Antibody replacements at the surface of a MarR family regulator

The antibody Fv covers a helical patch and a neighbouring, largely acidic loop on a bacterial DNA-binding transcriptional regulator of the MarR family. Every structure and binding outcome described here comes from computational prediction, not from measurement.

Target sequence: MKIDNSIKLIGRVREKANDFLLNELKQIGIVDIATSHGDILSTLFKYKECTMTELSNSINKDRSTVTALINKLTKFGYVSSKKDPEDNRSTIIYLTEKGKELEPNFQKISEKLYEKEYQGITDEEKDIFNKILKKIYNNF

Starting Fv: VH: EVKLVESGGGLVQPGGSLSLSCAASGFTFSSRSMTWVRQPPGKALEWLALIKRDFYEYTTEYSASVKGRFTISRDNSQSILYLQMNALRAEDSATYYCTRETFSGGYFYYWGQGTTLTVSS VL: DIQMTQSPASLSVSVGETVTITCRATKNINDDLAWYQQKQGRSPQLLVYAANKLKDGVPSRFSGSGSGTQFSLRINSLQSEDFGNYYCQHYSEDSSTFGGGTKLEIK

Modelled complex:
């Protein structure tokens, strides 16, 4: 039987990256949101307006989890929702002006994460790593 | 106010090529999926092609009648939708409409006024 | 792949009558069905989406019904401005198909 801890190590790397991100959020005064809230905000920075289904797919969480995350972000004034006037069955999530103001700080945090993650890693090694990781992803 | 304005129609010989454009305004263009629909004179509406919003990486779909001959594309910086039409045939003669999908469905709330293509020798 | 069979192809009716136009899909499309009106020389206009939901501003004399494979558009108390062409459209997949149309003419 082959013993391999790569999947557990990937999980531990993700946990360390999340701890790094939470610390960076704390340094800019954002202490009451999880990294999943940050993932929603980052998705909205990129795509501006998203359905609940799109957000669920983007962060790989079920609808009830996304609803709870959106409710908290709404309470803090970073996001809002509206009914699609063209389809009253759809709820569209978007950034408030307060939420949009977070984008520069989130970009800086993302840059810091990138630098930390690839410290001591060449561009060639990074390209190989991402290629291998994608292959492993596609095996499942 | 959402506004869609098609242009580029005209007279083309069989086997020729033509590019249509649709200027869009009044909404965040890259966040919306866009579609071309045509109507030959006196005939039914025909769905032609879709290009999806940024979230879905602008992937495309085509009707069987135009696949391989027509290419839908978009310029998100200028908010322009395009339809490149090659190997044109007489049956491609129609009014071509630009439409925008709703966020969650593939139906057409907004329509342009249309631009007319005639393929004739 | 999914074809829409729309009937009748034409109707000749008087103001004040009630008409029903039908649309049948070759596969189950749930409620992903829209209806359009097109007056001569004009762009199509959305009337109904999700099989039975009226677009804002569409008169209440229009109603859509059905689900699955069988759908109807009903016009009560026909008005002179209602004459023209009517189309159904499925949108249950990324690709779409329109029905063949129904021409509604004044008798």
């Amino acid at each position: 039987m082959k013993i391999d801890n790569s999947i557990k190590l990937i999980g531990r790397v993700r946990e360390k990256a999340n701890d790094f991100l939470l610390n960076e959020l704390k340094q800019i005064g954002i202490v009451d949101i999880a990294t999943s809230h940050g993932d929603i905000l980052s998705t909205l920075f990129k795509y501006k307006e998203c359905t609940m289904t799109e957000l669920s797919n983007s962060i790989n969480k079920d609808r009830s989890t996304v609803t709870a995350l959106i409710n908290k972000l709404t309470k803090f004034g970073y996001v809002s929702s509206k009914k699609d006037p063209e389809d009253n069955r759809s709820t569209i999530i978007y950034l408030t002006e307060k939420g949009k103001e977070l984008e520069p700080n989130f970009q800086k945090i993302s840059e810091k994460l990138y630098e930390k993650e690839y410290q001591g890693i060449t561009d060639e090694e990074k390209d190989i790593f991402n290629k291998i990781l994608k292959k492993i992803y596609n095996n499942f | 106010e959402v506004k869609l304005v098609e242009s580029g129609g005209g007279l083309v010989q069989p086997g020729g090529s033509l590019s249509l454009s649709c200027a869009a305004s009044g909404f965040t263009f890259s966040s919306r999926s866009m579609t071309w629909v045509r109507q030959p004179p006196g005939k039914a509406l025909e769905w032609l092609a879709l290009i999806k919003r940024d979230f879905y990486e602008y992937t495309t779909e085509y009707s069987a009648s135009v696949k391989g001959r027509f290419t839908i594309s978009r310029d998100n910086s200028q908010s322009i939708l395009y339809l490149q039409m090659n190997a044109l045939r007489a049956e491609d003669s129609a009014t071509y409409y630009c439409t925008r999908e709703t966020f969650s469905g593939g139906y057409f709330y907004y329509w342009g006024q249309g631009t007319t293509l005639t393929v004739s020798s | 792949d999914i074809q829409m069979t729309q009937s009748p192809a034409s109707l000749s009716v008087s103001v004040g009558e009630t008409v029903t136009i039908t649309c049948r899909a070759t596969k189950n499309i749930n409620d992903d069905l829209a209806w359009y009106q097109q007056k001569q020389g004009r762009s199509p206009q959305l009337l109904v989406y999700a099989a039975n939901k009226l677009k804002d501003g569409v008169p209440s004399r229009f109603s859509g019904s059905g689900s699955g494979t069988q759908f109807s558009l009903r016009i009560n108390s026909l008005q002179s401005e209602d004459f023209g062409n009517y189309y159904c459209q499925h949108y249950s997949e990324d690709s779409s198909t329109f029905g063949g149309g129904t021409k509604l003419e004044i008798k």

Numbering runs sequentially along each chain, without an antibody numbering scheme. Binder residues are marked heavy or light, and all others belong to the target. Each step is compared with the reference, the best design up to that point.

At the start, heavy CDR-H2 lies against target Y47, E54 and S58. Heavy R32 and R100 form salt bridges with target E86 in the loop, and the light chain meets target D87, N88 and R89.

1. Heavy Y58F leaves computed binding about the same. Neither ring makes a lasting target contact from this CDR-H2 position, so the hydroxyl appears dispensable. The starting design remains the reference.

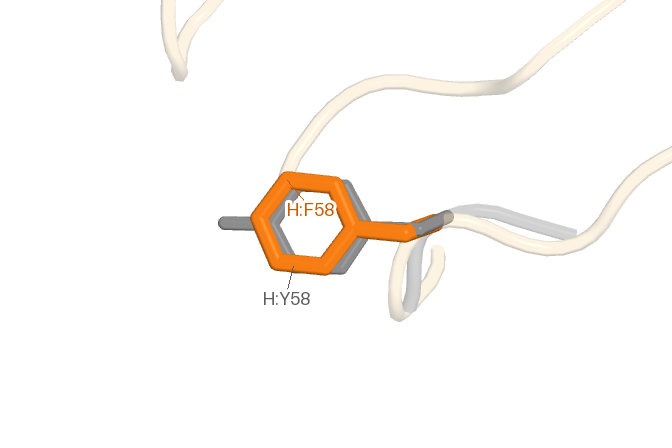
Heavy Y58F, with the old side chain gray and the new one orange; target residues, blue in close-ups, are too distant to appear here. These views use one predicted model apiece and draw its polar contacts as dashes; the description keeps to bonds found in a majority of the models.

2. Light K53R has a neutral predicted effect and is not kept. Both side chains lie against target R89 from CDR-L2. Arginine adds a hydrogen bond to target N88 but brings its positive charge close to that of R89, so gain and repulsion may cancel.

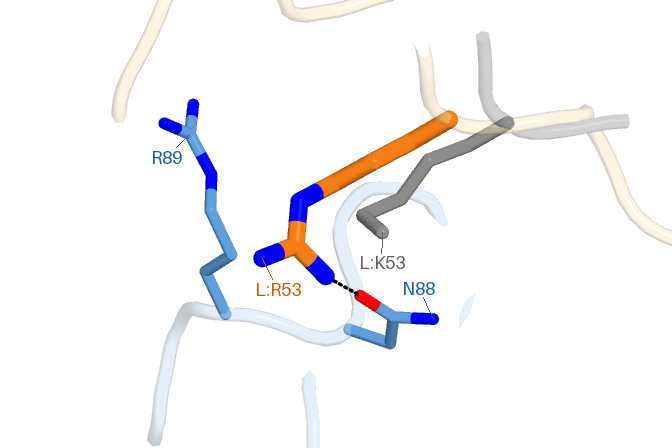
Light K53R with target N88 and R89.

3. Heavy Y107L is predicted to stabilize the complex and becomes the reference. In CDR-H3, tyrosine's hydrogen bond to the target E86 backbone gives way to leucine packing against target D87. Elsewhere, heavy F103 gains a backbone hydrogen bond to target D84, while light D32 forms a salt bridge with target R89 and light A50 rests against it. The smaller side chain may let both chains settle closer around the loop.

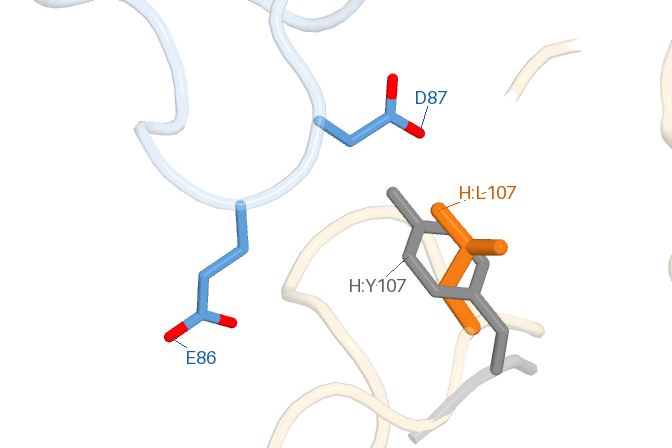
Heavy Y107L with target E86 and D87.

4. With heavy F103V, computed binding goes down, and the reference stands. The CDR-H3 phenylalanine spans target E49, T51 and I92, and its backbone bonds to target D84. Valine retains only the I92 contact, probably because it is too short to cover this patch.

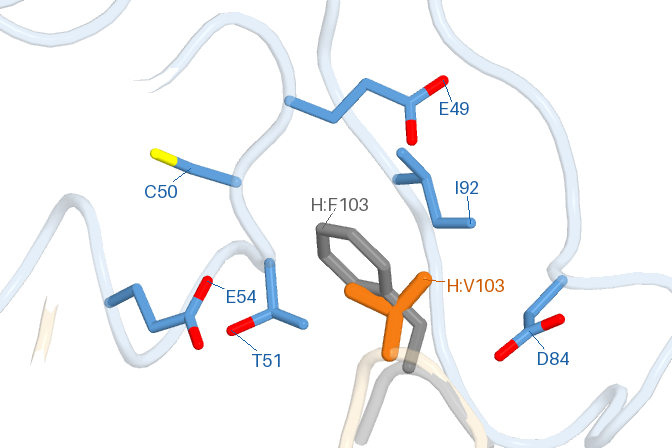
Heavy F103V with target E49, T51, D84, I92 and nearby residues.

5. Light Y91L makes little difference to predicted affinity and is set aside. The CDR-L3 tyrosine hydrogen-bonds to target R89, which leucine only grazes, and the heavy F103 backbone bond to target D84 also disappears. Neither bond seems essential.

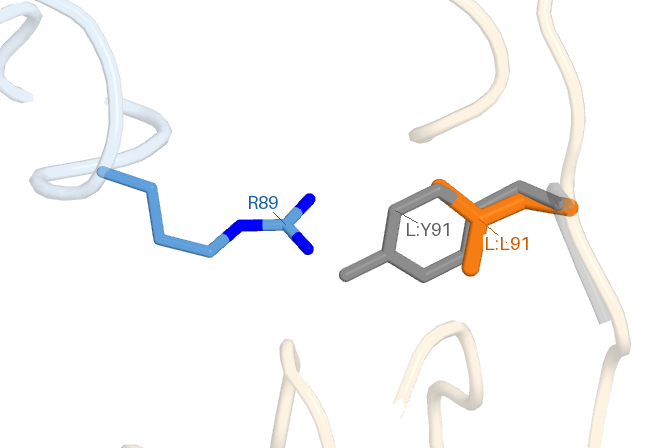
Light Y91L with target R89.

6. For heavy R53N + Y56V + R100W + L107M, the predicted effect is strongly negative, and the reference holds. The variant cannot be placed reliably on the target, so its contacts are unknown. It removes the side chains that bond to target E54, E86 and the Y47 and E49 backbone, and alters the one against target D87. Losing positive charge opposite acidic residues is a plausible cause, but no single replacement can be blamed.

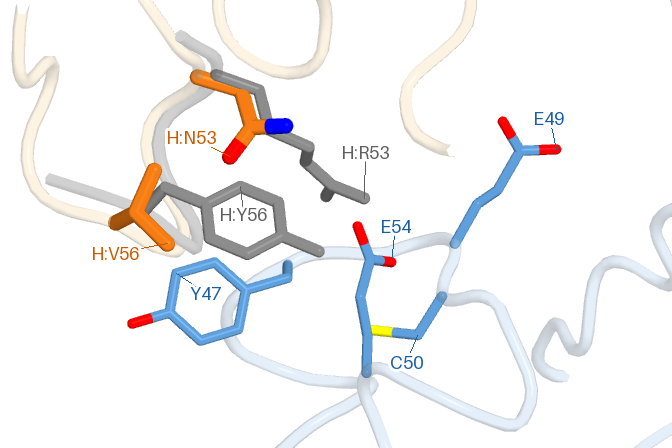
Heavy R53N + Y56V, laid onto the earlier design's pose, with target Y47, E49, C50 and E54.

7. Heavy Y56N is expected to reduce affinity and is dropped. The CDR-H2 tyrosine both lies against target E54 and hydrogen-bonds to it, whereas asparagine holds no lasting contact. The contacts of heavy Y110 with target E86 and of the heavy F103 backbone with target D84 also go. A polar group without the ring's reach appears insufficient.

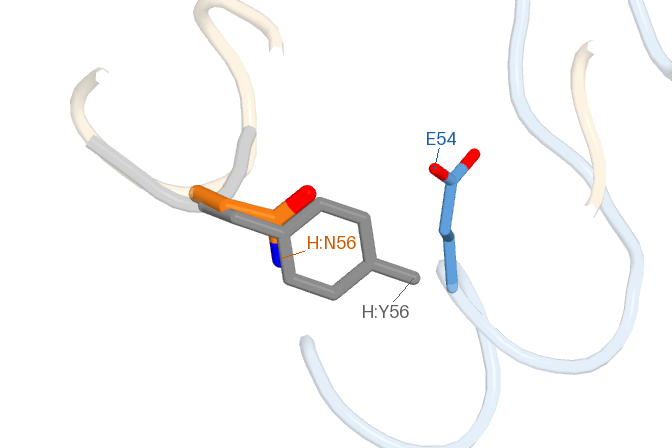
Heavy Y56N with target E54.

8. After heavy L107V, computed binding is essentially unchanged, and leucine stays. Valine gives up the packing against target D87, and heavy F103, heavy Y110 and light Y91 lose their links to target D84, E86 and R89, respectively. The contacts do not explain this tolerance. It suggests that step 3 owes more to removing tyrosine than to any particular contact gained.

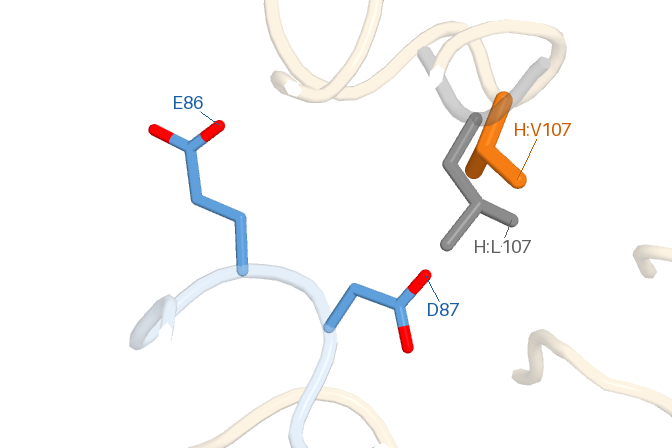
Heavy L107V with target E86 and D87.

9. Heavy F103T is predicted to destabilize the complex and is not adopted. Threonine keeps the contacts with target T51 and I92 and the backbone bond to target D84, but no longer reaches target E49. As valine also falls short, the breadth of the aromatic ring probably matters more than the backbone bond.

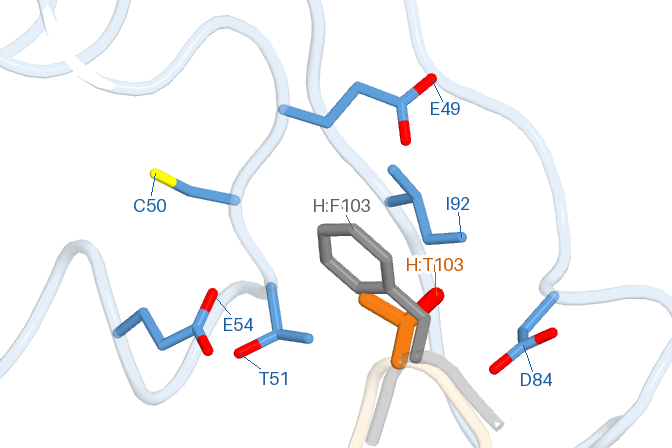
Heavy F103T with target E49, T51, D84, I92 and nearby residues.

10. Heavy Y56L sends computed binding sharply down, so the reference is retained. Leucine loses both the packing and the hydrogen bond at target E54. The losses seen with asparagine recur, and heavy R53 also releases the target Y47 backbone. Hydrophobicity alone seems a poor match for this glutamate, and tyrosine may help hold its neighbours in place.

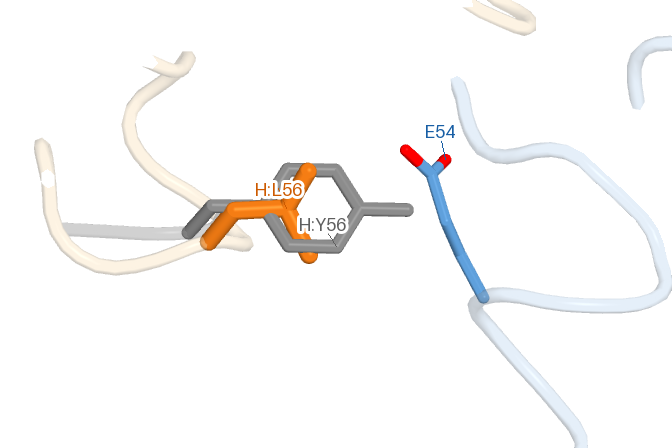
Heavy Y56L with target E54.

11. Heavy Y56W is expected to enhance affinity and becomes the reference. Tryptophan preserves the packing and hydrogen bond at target E54 and extends to target N57. Heavy F55 gains contacts with target T43 and N57, although heavy Y110 leaves target E86. Together with the asparagine and leucine results, this points to a large ring bearing a hydrogen-bond donor.

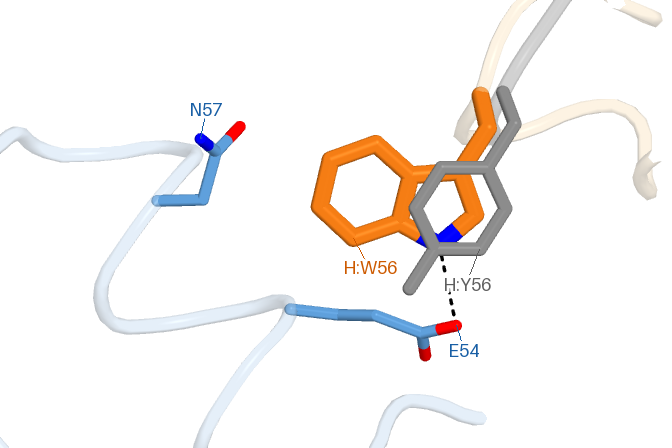
Heavy Y56W with target E54 and N57.

12. The predicted effect of heavy S33H + F55I + Y109T + light D32H is positive, and the whole set enters the reference. Heavy T109 adds a hydrogen bond to target E86 while keeping the packing that tyrosine provided. Heavy H33 in CDR-H1 brushes target E54, where serine had no lasting contact. Heavy I55 keeps target Y47 and E54 but gives up T43, N57 and S58, and light H32 loses the salt bridge to target R89. Heavy W56 now reaches target T53, and heavy Y110 returns to target E86. Better engagement of E86 may outweigh the losses, but no replacement is tested alone.

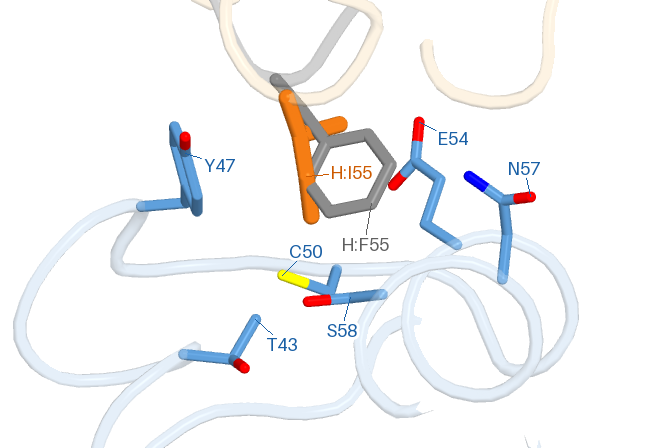
Heavy F55I with target Y47, E54 and the surrounding T43, C50, N57 and S58.

13. Heavy R53I + D54N + W56F + light Y49I is predicted to destabilize the complex substantially and is rejected. Heavy I53 and F56 still touch target E54, but their side chains cannot supply the former salt bridge and hydrogen bonds. Light I49, in the framework, stays against target D87 but loses the bonds to target N88, and light D31 parts from target R89. New hydrogen bonds from heavy N54 to target Y47 and heavy E57 to target Y137 do not compensate. Stripping polar partners from E54 and N88 is a likely cause, though the replacements cannot be separated.

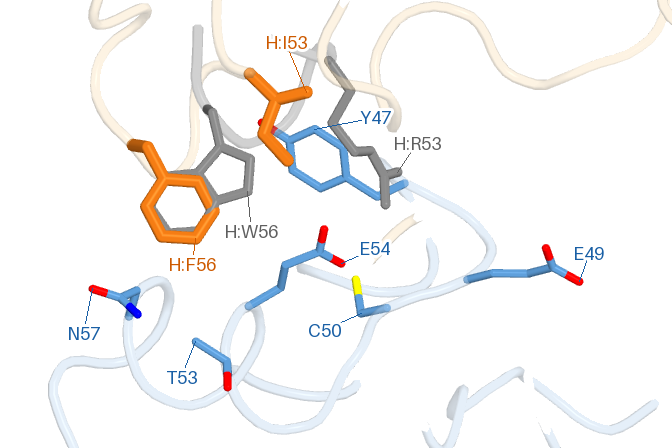
Heavy W56F + R53I with target Y47, E49, C50, T53, E54 and N57.

14. Computed binding falls steeply with heavy R32E + light D31S + Y49I + K53Y, and none is carried forward. Heavy E32 and light S31 abandon the salt bridges to target E86 and R89. Light I49 again loses the bonds to target N88, while light Y53 lies against R89 as lysine does. Heavy S104 takes over from heavy F103 in bonding to target D84, and heavy Y110 bonds to target E86. These gains apparently cannot offset the combined loss of charge pairing and N88 bonds.

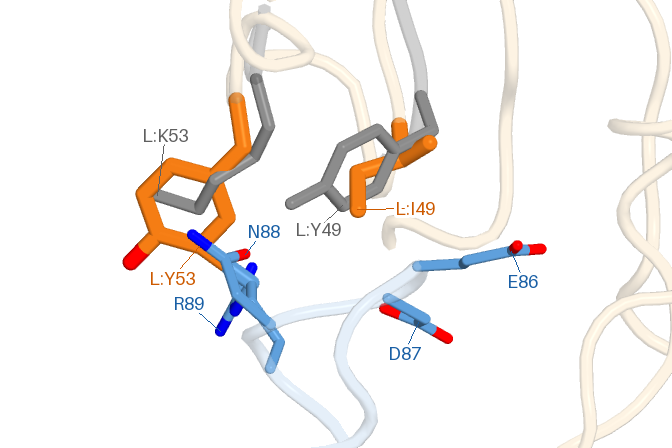
Light Y49I + K53Y with target E86, D87, N88 and R89.

15. Heavy D54E + I55V + F103S + T109L is expected to reduce affinity greatly and is discarded. No dependable binding arrangement emerges, so new contacts cannot be read. The set alters side chains against target Y47 and E54, removes the ring spanning target E49, C50, T51 and I92, and deletes a hydroxyl facing target E86. Steps 4 and 9 make heavy F103S a suspect, without isolating it.

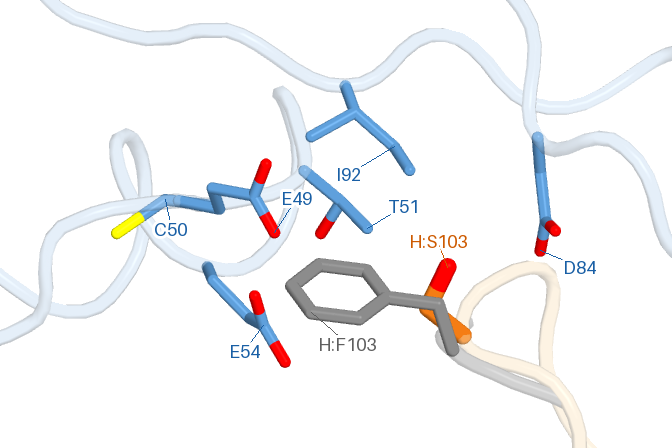
Heavy F103S, laid onto the earlier design's pose, with target E49, C50, T51, E54, D84 and I92.

The best design is the reference from step 12, carrying heavy S33H + F55I + Y56W + Y107L + Y109T + light D32H. Its predicted binding is far better than that of the start, and its interface is modelled with confidence.

Final Fv: VH: EVKLVESGGGLVQPGGSLSLSCAASGFTFSSRHMTWVRQPPGKALEWLALIKRDIWEYTTEYSASVKGRFTISRDNSQSILYLQMNALRAEDSATYYCTRETFSGGLFTYWGQGTTLTVSS VL: DIQMTQSPASLSVSVGETVTITCRATKNINDHLAWYQQKQGRSPQLLVYAANKLKDGVPSRFSGSGSGTQFSLRINSLQSEDFGNYYCQHYSEDSSTFGGGTKLEIK

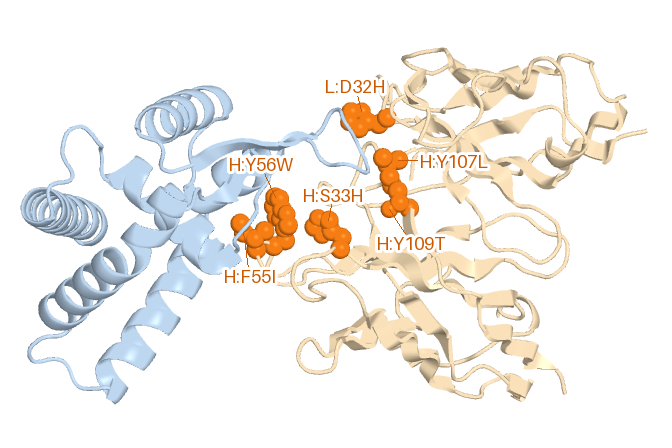
The final complex, with the target pale blue, the binder pale orange and side chains that differ from the start as orange spheres.

The predictions most clearly favor a large aromatic hydrogen-bond donor at heavy 56, facing target E54, and phenylalanine at heavy 103, across target E49, T51 and I92. At heavy 107 they prefer a modest aliphatic side chain to tyrosine. With evidence only from combined replacements, they also favor keeping heavy R53 for target E54, heavy R32 and R100 with T109 for target E86, light Y49 for target N88, and light D31 for target R89. They argue against small or aliphatic residues at heavy 56 and 103, and against giving up several charged or polar partners of this surface at once.